# Side-chain swaps in a minibinder against a Paenibacillus DUF4279 protein

A methionine projects from a short helix beside the strands of the binding site, offering a flexible, nonpolar surface to a partner. It belongs to the target, a DUF4279 domain-containing protein from Paenibacillus.

Target sequence: MKGKFTFLIRDEVLDFDDISERLRMKPESITRRGQSIKKGGELQAPYDIWSFDVLITKGAEPEEALNNLLDKLNQNCKQINSLIKQYKEVNISGYLRSDYGQMGLEISHVTMKKMVGLGLGLEIHILSYGGVITGDE

Starting binder: EKEKVKLKVTSLLEFEKGGLVLELTLKLDFSEDEEEDEIEVVEVEEPEDVEIEIEKTNNELIIYIYWNGKLVVILTITFDKKGLKIYFPIIKIN

This is the structural model for those sequences.
Amino acid sequence: MKGKFTFLIRDEVLDFDDISERLRMKPESITRRGQSIKKGGELQAPYDIWSFDVLITKGAEPEEALNNLLDKLNQNCKQINSLIKQYKEVNISGYLRSDYGQMGLEISHVTMKKMVGLGLGLEIHILSYGGVITGDE
Amino acid sequence: EKEKVKLKVTSLLEFEKGGLVLELTLKLDFSEDEEEDEIEVVEVEEPEDVEIEIEKTNNELIIYIYWNGKLVVILTITFDKKGLKIYFPIIKIN
Repeated sequence: MKGKFTFLIRDEVLDFDDISERLRMKPESITRRGQSIKKGGELQAPYDIWSFDVLITKGAEPEEALNNLLDKLNQNCKQINSLIKQYKEVNISGYLRSDYGQMGLEISHVTMKKMVGLGLGLEIHILSYGGVITGDE
Repeated sequence: EKEKVKLKVTSLLEFEKGGLVLELTLKLDFSEDEEEDEIEVVEVEEPEDVEIEIEKTNNELIIYIYWNGKLVVILTITFDKKGLKIYFPIIKIN
């Protein structure tokens, strides 16, 4: 199982430094609205994005990575709740890749309680390859 | 109060040398009521060439995804005392 869980904040305008300071977290990446997405400048980012990733460790259950992310966010739970009210989208997304189609994800009640306490939902994006051999590792 | 699941299925089915590529999105909103073992599907969205059938019991959703009339995915979501489980095979049907 390959993948990651991403905590993201997305809006037309973000105060990136404020977010990083309030959460005491360095973002994995930021995207500024209007920046070029591709060389040539025709496609431009429609939103500001502040994101932080936790990769799923090879051989580990995906829920372990999710809990690592949640534990970091929970250190500043009140700031997370405030950011949810301040910005258009504050969410956790899972990006899960399955070779040959079979996968399982378990989210325990303990993990769900952490998400409820932070006021966050979960969006799971699944990409599955059937019959395609990839070199990704 | 029931656990609420928003199922937004965006299927991108692509044949590449006899292969199938499937893209799905599940949105899960968790409730404060940990003691309920029920799941509510509040939204389903699919593109024109995809059909979705849902079988629901108290604590289980079985979601059948058909592409151009062929069953290609069975997705099972369970919610019980141990938590939420998502099991997801792709089934290639000739």

That methionine is Met112. Beside it, strand 2 of the 94-residue binder pairs with target residues Leu122 to Gly130, and strand 8 pairs with Met103 to Ile107. Below, residues numbered 100 or higher are the target's, and the rest are the binder's. All structures and outcomes here are computed, so experiments could tell a different story.

## Leu28Ile/Leu84Tyr

What happens when two interface leucines become isoleucine and tyrosine? In the starting binder, Leu28 makes a backbone hydrogen bond with Leu122 and rests against it and Ile124. Leu84 pairs likewise with Ile107 and touches it and Met112.

The calculation strongly disfavors this mutant, and the starting binder remains the current lead. No reliable pose emerges, so there are no new contacts to read. Branching near the backbone at 28 or a hydroxyl at 84 might suit these nonpolar surroundings poorly, but neither swap can be blamed alone.

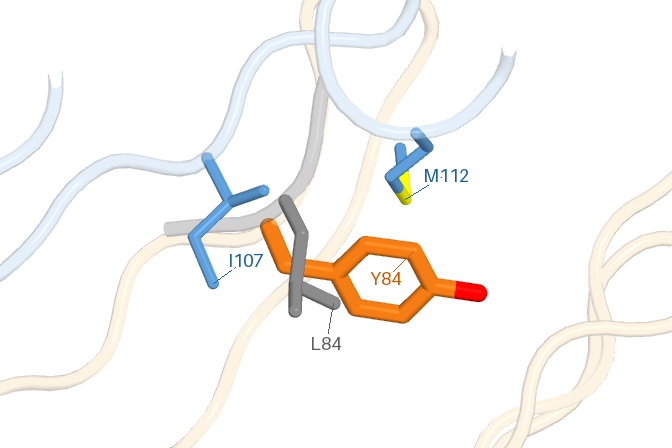
Leu84Tyr is shown with Ile107 and Met112, with the old side chain gray, the new one orange and target residues blue. These views use one predicted model apiece and draw its polar contacts as dashes; the text follows the consensus of the predictions, so the two can differ.

## Glu45Arg

Does reversing a charge on strand 4 matter? Glu45 has no lasting contact with the target.

Predicted binding is essentially unchanged, and the swap is dropped. Arg45 finds no partner either, yet the pose shifts. Lys8 and Thr10 form backbone bonds with Ile124 and Ile126, while Leu20 and Leu22 lose theirs with Gly130 and Ser128. Local contacts do not explain the rearrangement.

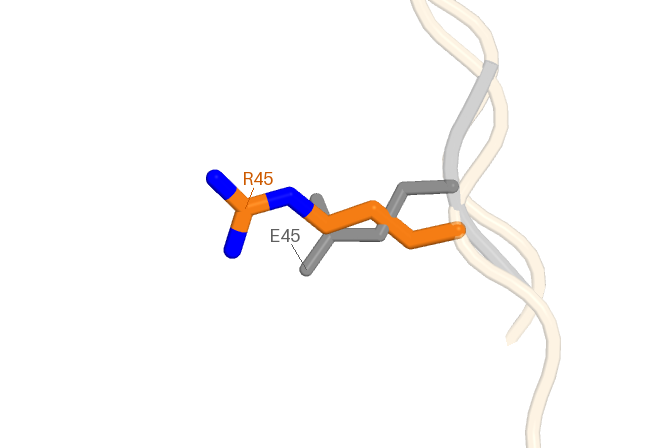
Glu45Arg is shown, with no target residue near enough to draw.

## Glu1Met

What does methionine do at the start of strand 1? The glutamate it replaces has no regular partner on the target.

The swap is predicted to boost binding, and this mutant becomes the current lead. Met1 lies against Lys113 on the helix, Glu3 reaches Met112 and Ile90 meets Gln102, although Tyr87 loses its hydrogen bond to Gln102. Methionine probably suits the hydrocarbon stem of the lysine, helping this end of the binder settle on the helix.

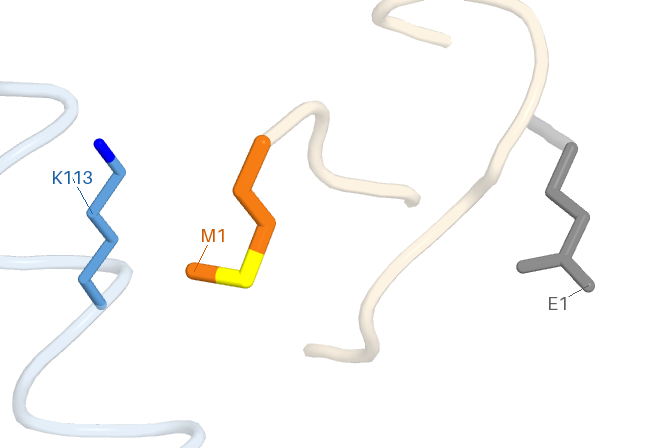
Glu1Met is shown beside Lys113, with the old binder laid onto the new pose.

## Ile91Leu

Does the branch point of a loop side chain count? Here leucine replaces Ile91, which leans on Ser128.

The calculation has no clear preference, so isoleucine stays. Leu91 touches Gly130 instead, and Ile90 lets go of Gln102. One modest contact seems to have been traded for another.

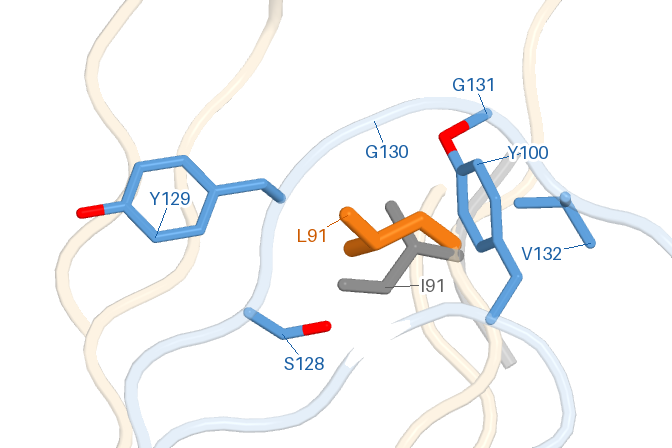
Ile91Leu is shown with Tyr100 and the stretch from Ser128 to Val132.

## Leu13Val/Phe79Leu

How does the binder fare with two smaller nonpolar side chains? Leu13 on strand 1 makes no consistent target contact, while Phe79 on strand 7 presses against His109 and Met112.

This mutant is favored by the calculation, and both swaps join Met1 in the current lead. Leu79 keeps only Met112, which Met1 now also touches, and Val13 stays off the target. Glu14 and the backbone of Gly18 engage Ile133, while Glu3 leaves His109 and Met112, and Phe30 leaves Leu122. Leucine may fit more easily beside the helix, or valine may adjust strand 1. Their contributions cannot be separated.

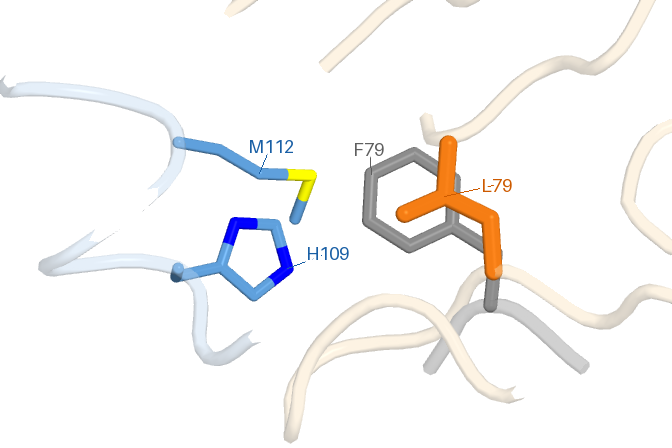
Phe79Leu is shown with His109 and Met112.

## Leu84Phe

What if phenylalanine takes position 84 on strand 8? Leu84 pairs with the backbone of Ile107 and nestles against Ile107 and Met112.

Computed binding holds level, and leucine is retained. Phe84 makes the same contacts, so there appears to be room for a ring. The earlier Leu28Ile/Leu84Tyr result may therefore reflect the hydroxyl or the swap at 28, though the surrounding binder has since changed.

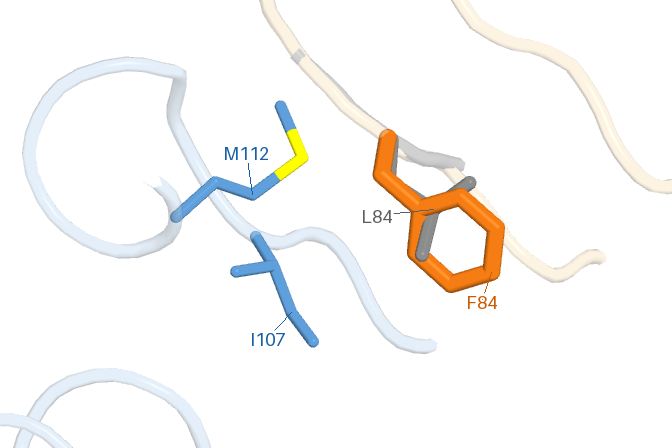
Leu84Phe is shown with Ile107 and Met112.

## Leu22Lys

What does a positive charge do within strand 2? Leu22, replaced here by lysine, shares a backbone hydrogen bond with Ser128.

The swap is predicted to diminish binding and is set aside. Lys22 only grazes Ile126, Leu127 and Ser128, without that bond. Glu23 gains Leu127, but Val21 loses Tyr129, and Glu14 and Gly18 lose Ile133. A charged side chain that prefers water plausibly loosens this end of the paired strand.

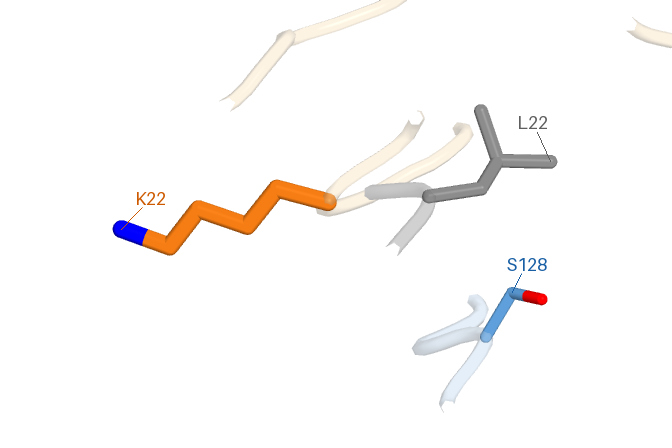
Leu22Lys is shown with Ser128.

## Glu32Gln

Does the charge of loop residue 32 matter? Glu32 brushes Lys113 and Val116, and glutamine is its neutral counterpart.

The calculation rates the two about equally, and glutamate stays. Gln32 makes the same light contacts, suggesting that attraction to Lys113 contributes little.

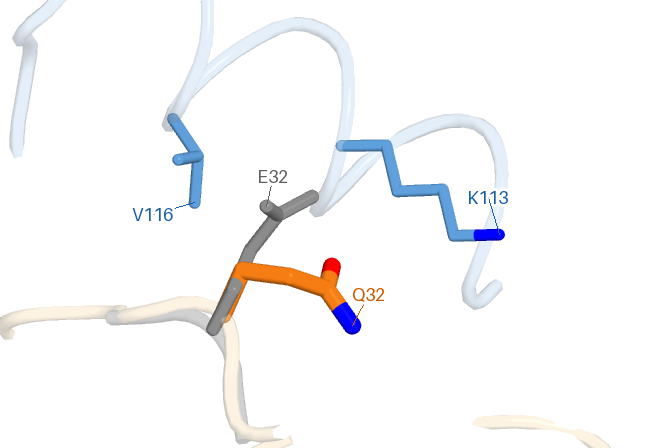
Glu32Gln is shown with Lys113 and Val116.

## Val21Ile

What comes of lengthening Val21 to isoleucine? The valine sits on strand 2, against the ring of Tyr129.

Predicted binding scarcely moves, so the current lead stands. Ile21 still meets Tyr129, while Glu14, Gly18 and Trp67 part from Ile133. Either branched side chain seems to suit the ring, and the Ile133 contacts may be dispensable.

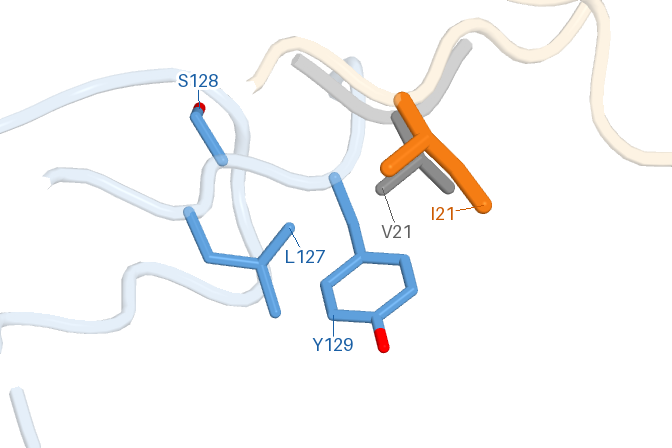
Val21Ile is shown with Leu127, Ser128 and Tyr129.

## Ile91Lys

How does lysine compare with isoleucine at loop position 91? In the current lead, Ile91 rests on Gly131.

The mutant is neither favored nor disfavored, and it is not kept. Lys91 has no stable target contact, Ile90 loses Gln102, and Gly18 and Ile93 lose Ile133. The lysine can probably point into water at little cost.

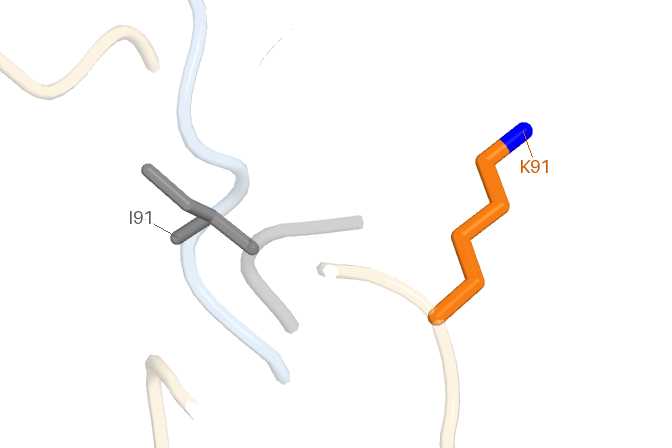
Ile91Lys is shown with the old binder laid onto the new pose and no target residue close enough to draw.

## Glu32Tyr

What about an aromatic ring at position 32? Tyrosine replaces the glutamate that skims Lys113 and Val116.

This swap is predicted to diminish binding sharply and is discarded. Tyr32 makes only glancing contact with His109, and Lys82 gains a backbone bond to that histidine. Met1 loses Met112, and Glu14 and Gly18 lose Ile133. Since glutamine is tolerated, the ring's bulk is a likelier cause than the missing charge, perhaps by changing how the binder sits on the helix.

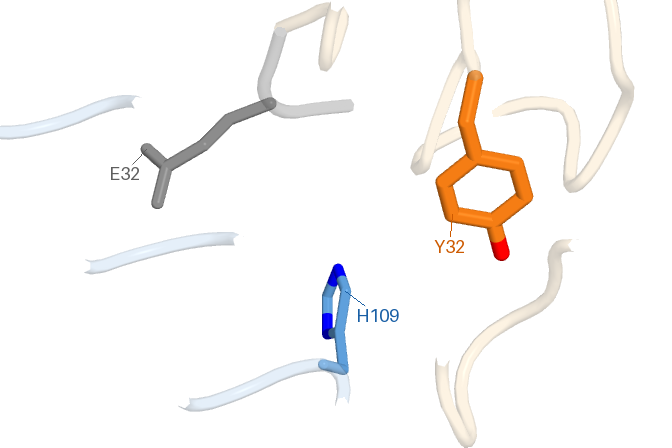
Glu32Tyr is shown near His109, with the old binder laid onto the new pose.

## Phe30Glu/Ile91Thr

What follows when two nonpolar residues turn polar? Phe30 on strand 2 lies against Met112 and Met115, and Ile91 touches Gly131.

The pair is heavily disfavored by the calculation, and neither swap is carried forward. Glu30 contacts Val116 in place of the methionines, and Thr91 just reaches Thr134. Thr25 loses its packing with His125, and Glu14 and Gly18 leave Ile133. Because position 91 accepts even lysine, the likelier cause is a carboxylate facing the methionine patch, although Phe30Glu is not tested alone.

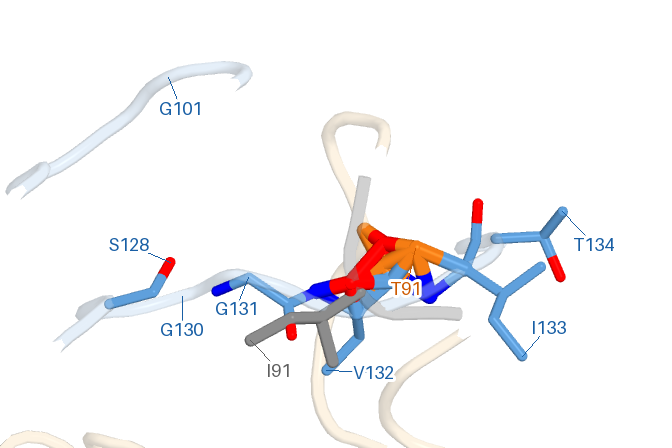
Ile91Thr is shown with Gly101, Ser128 and the stretch from Gly130 to Thr134.

## Glu3Val

How does valine fare at position 3 on strand 1? In the current lead, Glu3 has no persistent hold on the target.

The calculation favors the swap, making this mutant the current lead. Val3 lightly touches Met112 and Phe30 regains Leu122, while Glu14, Gly18 and Trp67 give up Ile133. So faint a new contact is unlikely to explain everything. Valine's preference for strands and the removal of a charge near the nonpolar patch may both help.

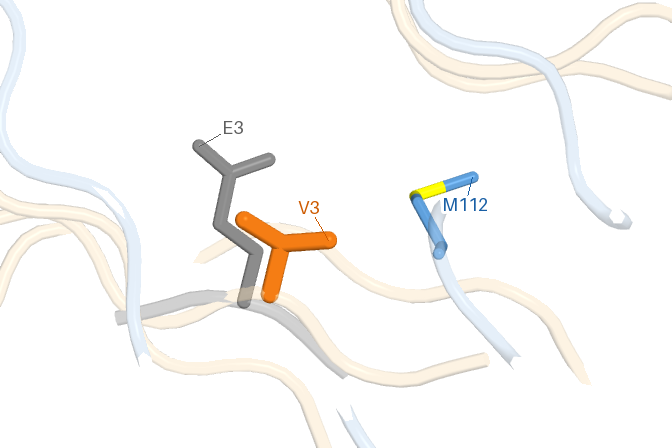
Glu3Val is shown with Met112.

## Ile86Leu

Does strand 8 distinguish leucine from isoleucine? Ile86 meets Leu105 through both a backbone hydrogen bond and its side chain.

Modelled binding is much the same, and isoleucine remains. Leu86 keeps the bond but loses the side-chain contact, which suggests that backbone pairing matters more here.

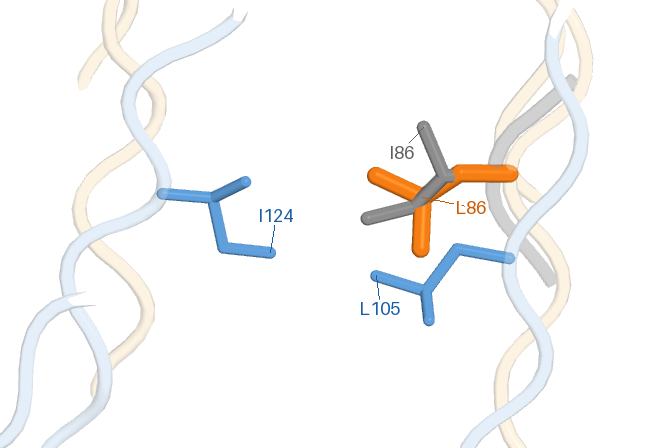
Ile86Leu is shown with Leu105 and Ile124.

## Glu32Asp/Lys81Gln

What do a shorter acid and a neutral amide do in the loops facing the helix? Glu32 now rests against Lys113, and Lys81 grazes His109.

Together they leave predicted binding about where it was, and neither is adopted. Asp32 brushes Val116, Gln81 still grazes His109, and Ile90 gains a backbone bond with Gly101. Both positions seem peripheral enough to accept modest polar changes.

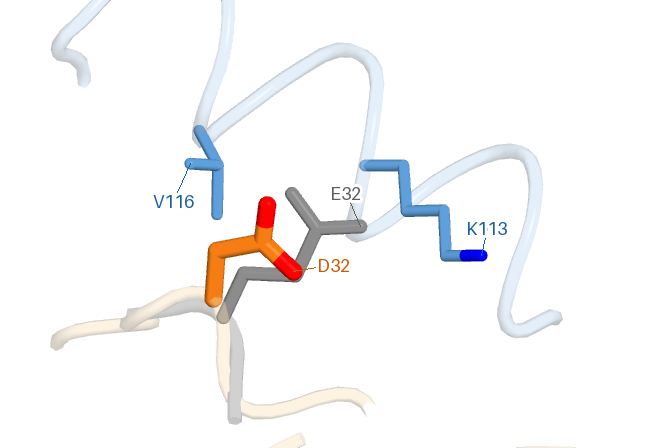
Glu32Asp is shown with Lys113 and Val116.

## Lys82Glu/Tyr87Trp

How does a charge reversal combine with a larger ring? Loop residue Lys82 skims Ile107, Ser108 and His109, while Tyr87 on strand 8 lies against Gln102 and hydrogen-bonds to it.

The calculation finds little difference, leaving the current lead in place. Glu82 stays in light contact with Ser108 and His109. Trp87 lacks the hydrogen bond but covers Gln102 and Gly104, so its broader surface may compensate.

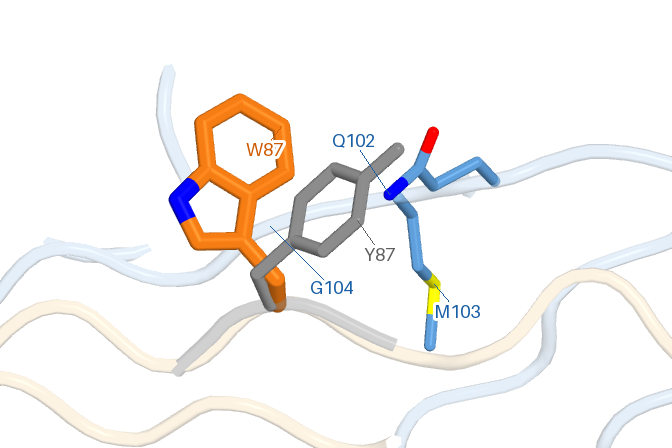
Tyr87Trp is shown with Gln102, Met103 and Gly104.

## Lys82Thr

What if position 82 is small and uncharged? Threonine replaces the lysine that lightly contacts Ile107, Ser108 and His109.

No real change in binding is predicted, and lysine stays. Thr82 just reaches Ser108 and His109. With positive, negative and neutral residues faring alike, charge here appears unimportant.

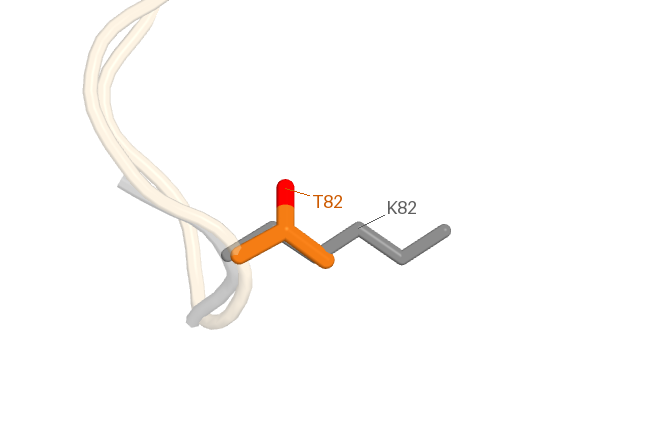
Lys82Thr is shown, with no target residue near enough to draw.

## Glu23Ser

What is the effect of trimming Glu23 to serine? This strand 2 residue has only faint contact with Ile126 and Leu127 in the current lead.

The mutant comes out roughly even in the calculation and is not retained. Ser23 makes the same faint contacts, so the longer acidic side chain probably adds little.

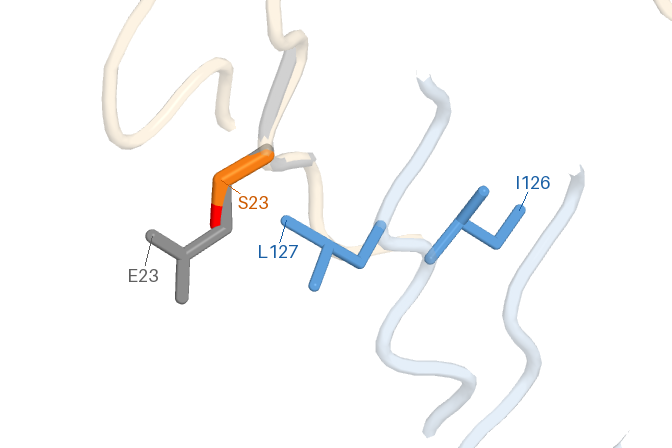
Glu23Ser is shown with Ile126 and Leu127.

## Leu26Val

Does side-chain length matter at position 26 on strand 2? Leu26, shortened here to valine, pairs with the backbone of Ile124.

Expected binding is about equal, and leucine is kept. Val26 preserves the hydrogen bond, as might be expected of a nonpolar residue well suited to strands.

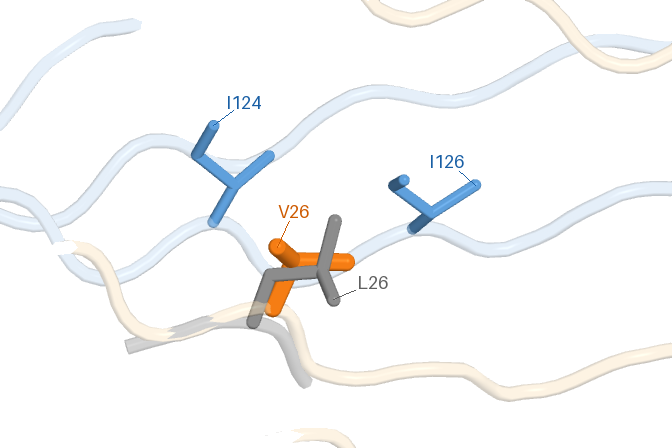
Leu26Val is shown with Ile124 and Ile126.

## Glu1Met/Glu3Val/Leu13Val/Phe79Leu

The best design overall carries these four swaps. The calculation strongly favors it over the starting binder, and its interface is predicted with confidence.

Final binder: MKVKVKLKVTSLVEFEKGGLVLELTLKLDFSEDEEEDEIEVVEVEEPEDVEIEIEKTNNELIIYIYWNGKLVVILTITLDKKGLKIYFPIIKIN

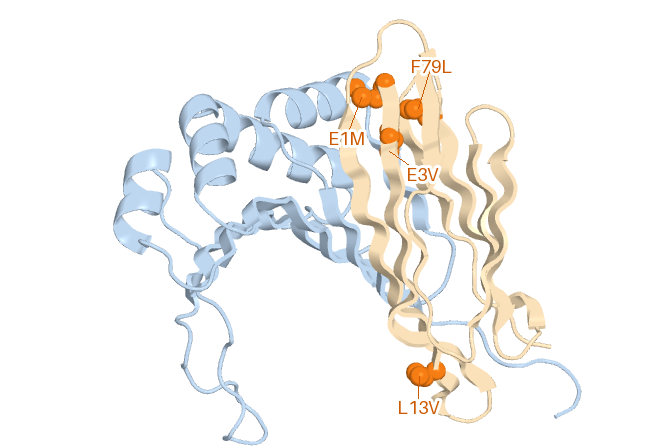
The final complex is shown with the target pale blue, the binder pale orange and the side chains that differ from the start as orange spheres.

What does this target want from a binder?

The predictions favor backbone pairing along two target strands. Binder residues Leu20, Leu22, Leu24, Leu26 and Leu28 pair with Gly130, Ser128, Ile126, Ile124 and Leu122, while Leu84, Ile86 and Phe88 pair with Ile107, Leu105 and Met103. Nonpolar side chains suit these positions, with some freedom of shape at 26, 84 and 86. Between them, Val21 meets Tyr129, and the hydroxyl-bearing Thr25 and Tyr87 hydrogen-bond to His125 and Gln102.

They also favor a nonpolar cover for the helix around Met112, supplied by Met1, Phe30, Leu79 and Leu84, with Val3 at its edge. Every favored mutant includes a swap in this region, whereas the swaps tried at 23, 81 and 82, and those made singly at 91, leave computed binding largely unchanged.

The predictions argue against lysine at 22 and a bulky tyrosine at 32, where a smaller polar residue fits. They also disfavor Leu28Ile/Leu84Tyr and Phe30Glu/Ile91Thr as pairs, the latter most likely because it puts a charge where the target's methionines meet an aromatic ring.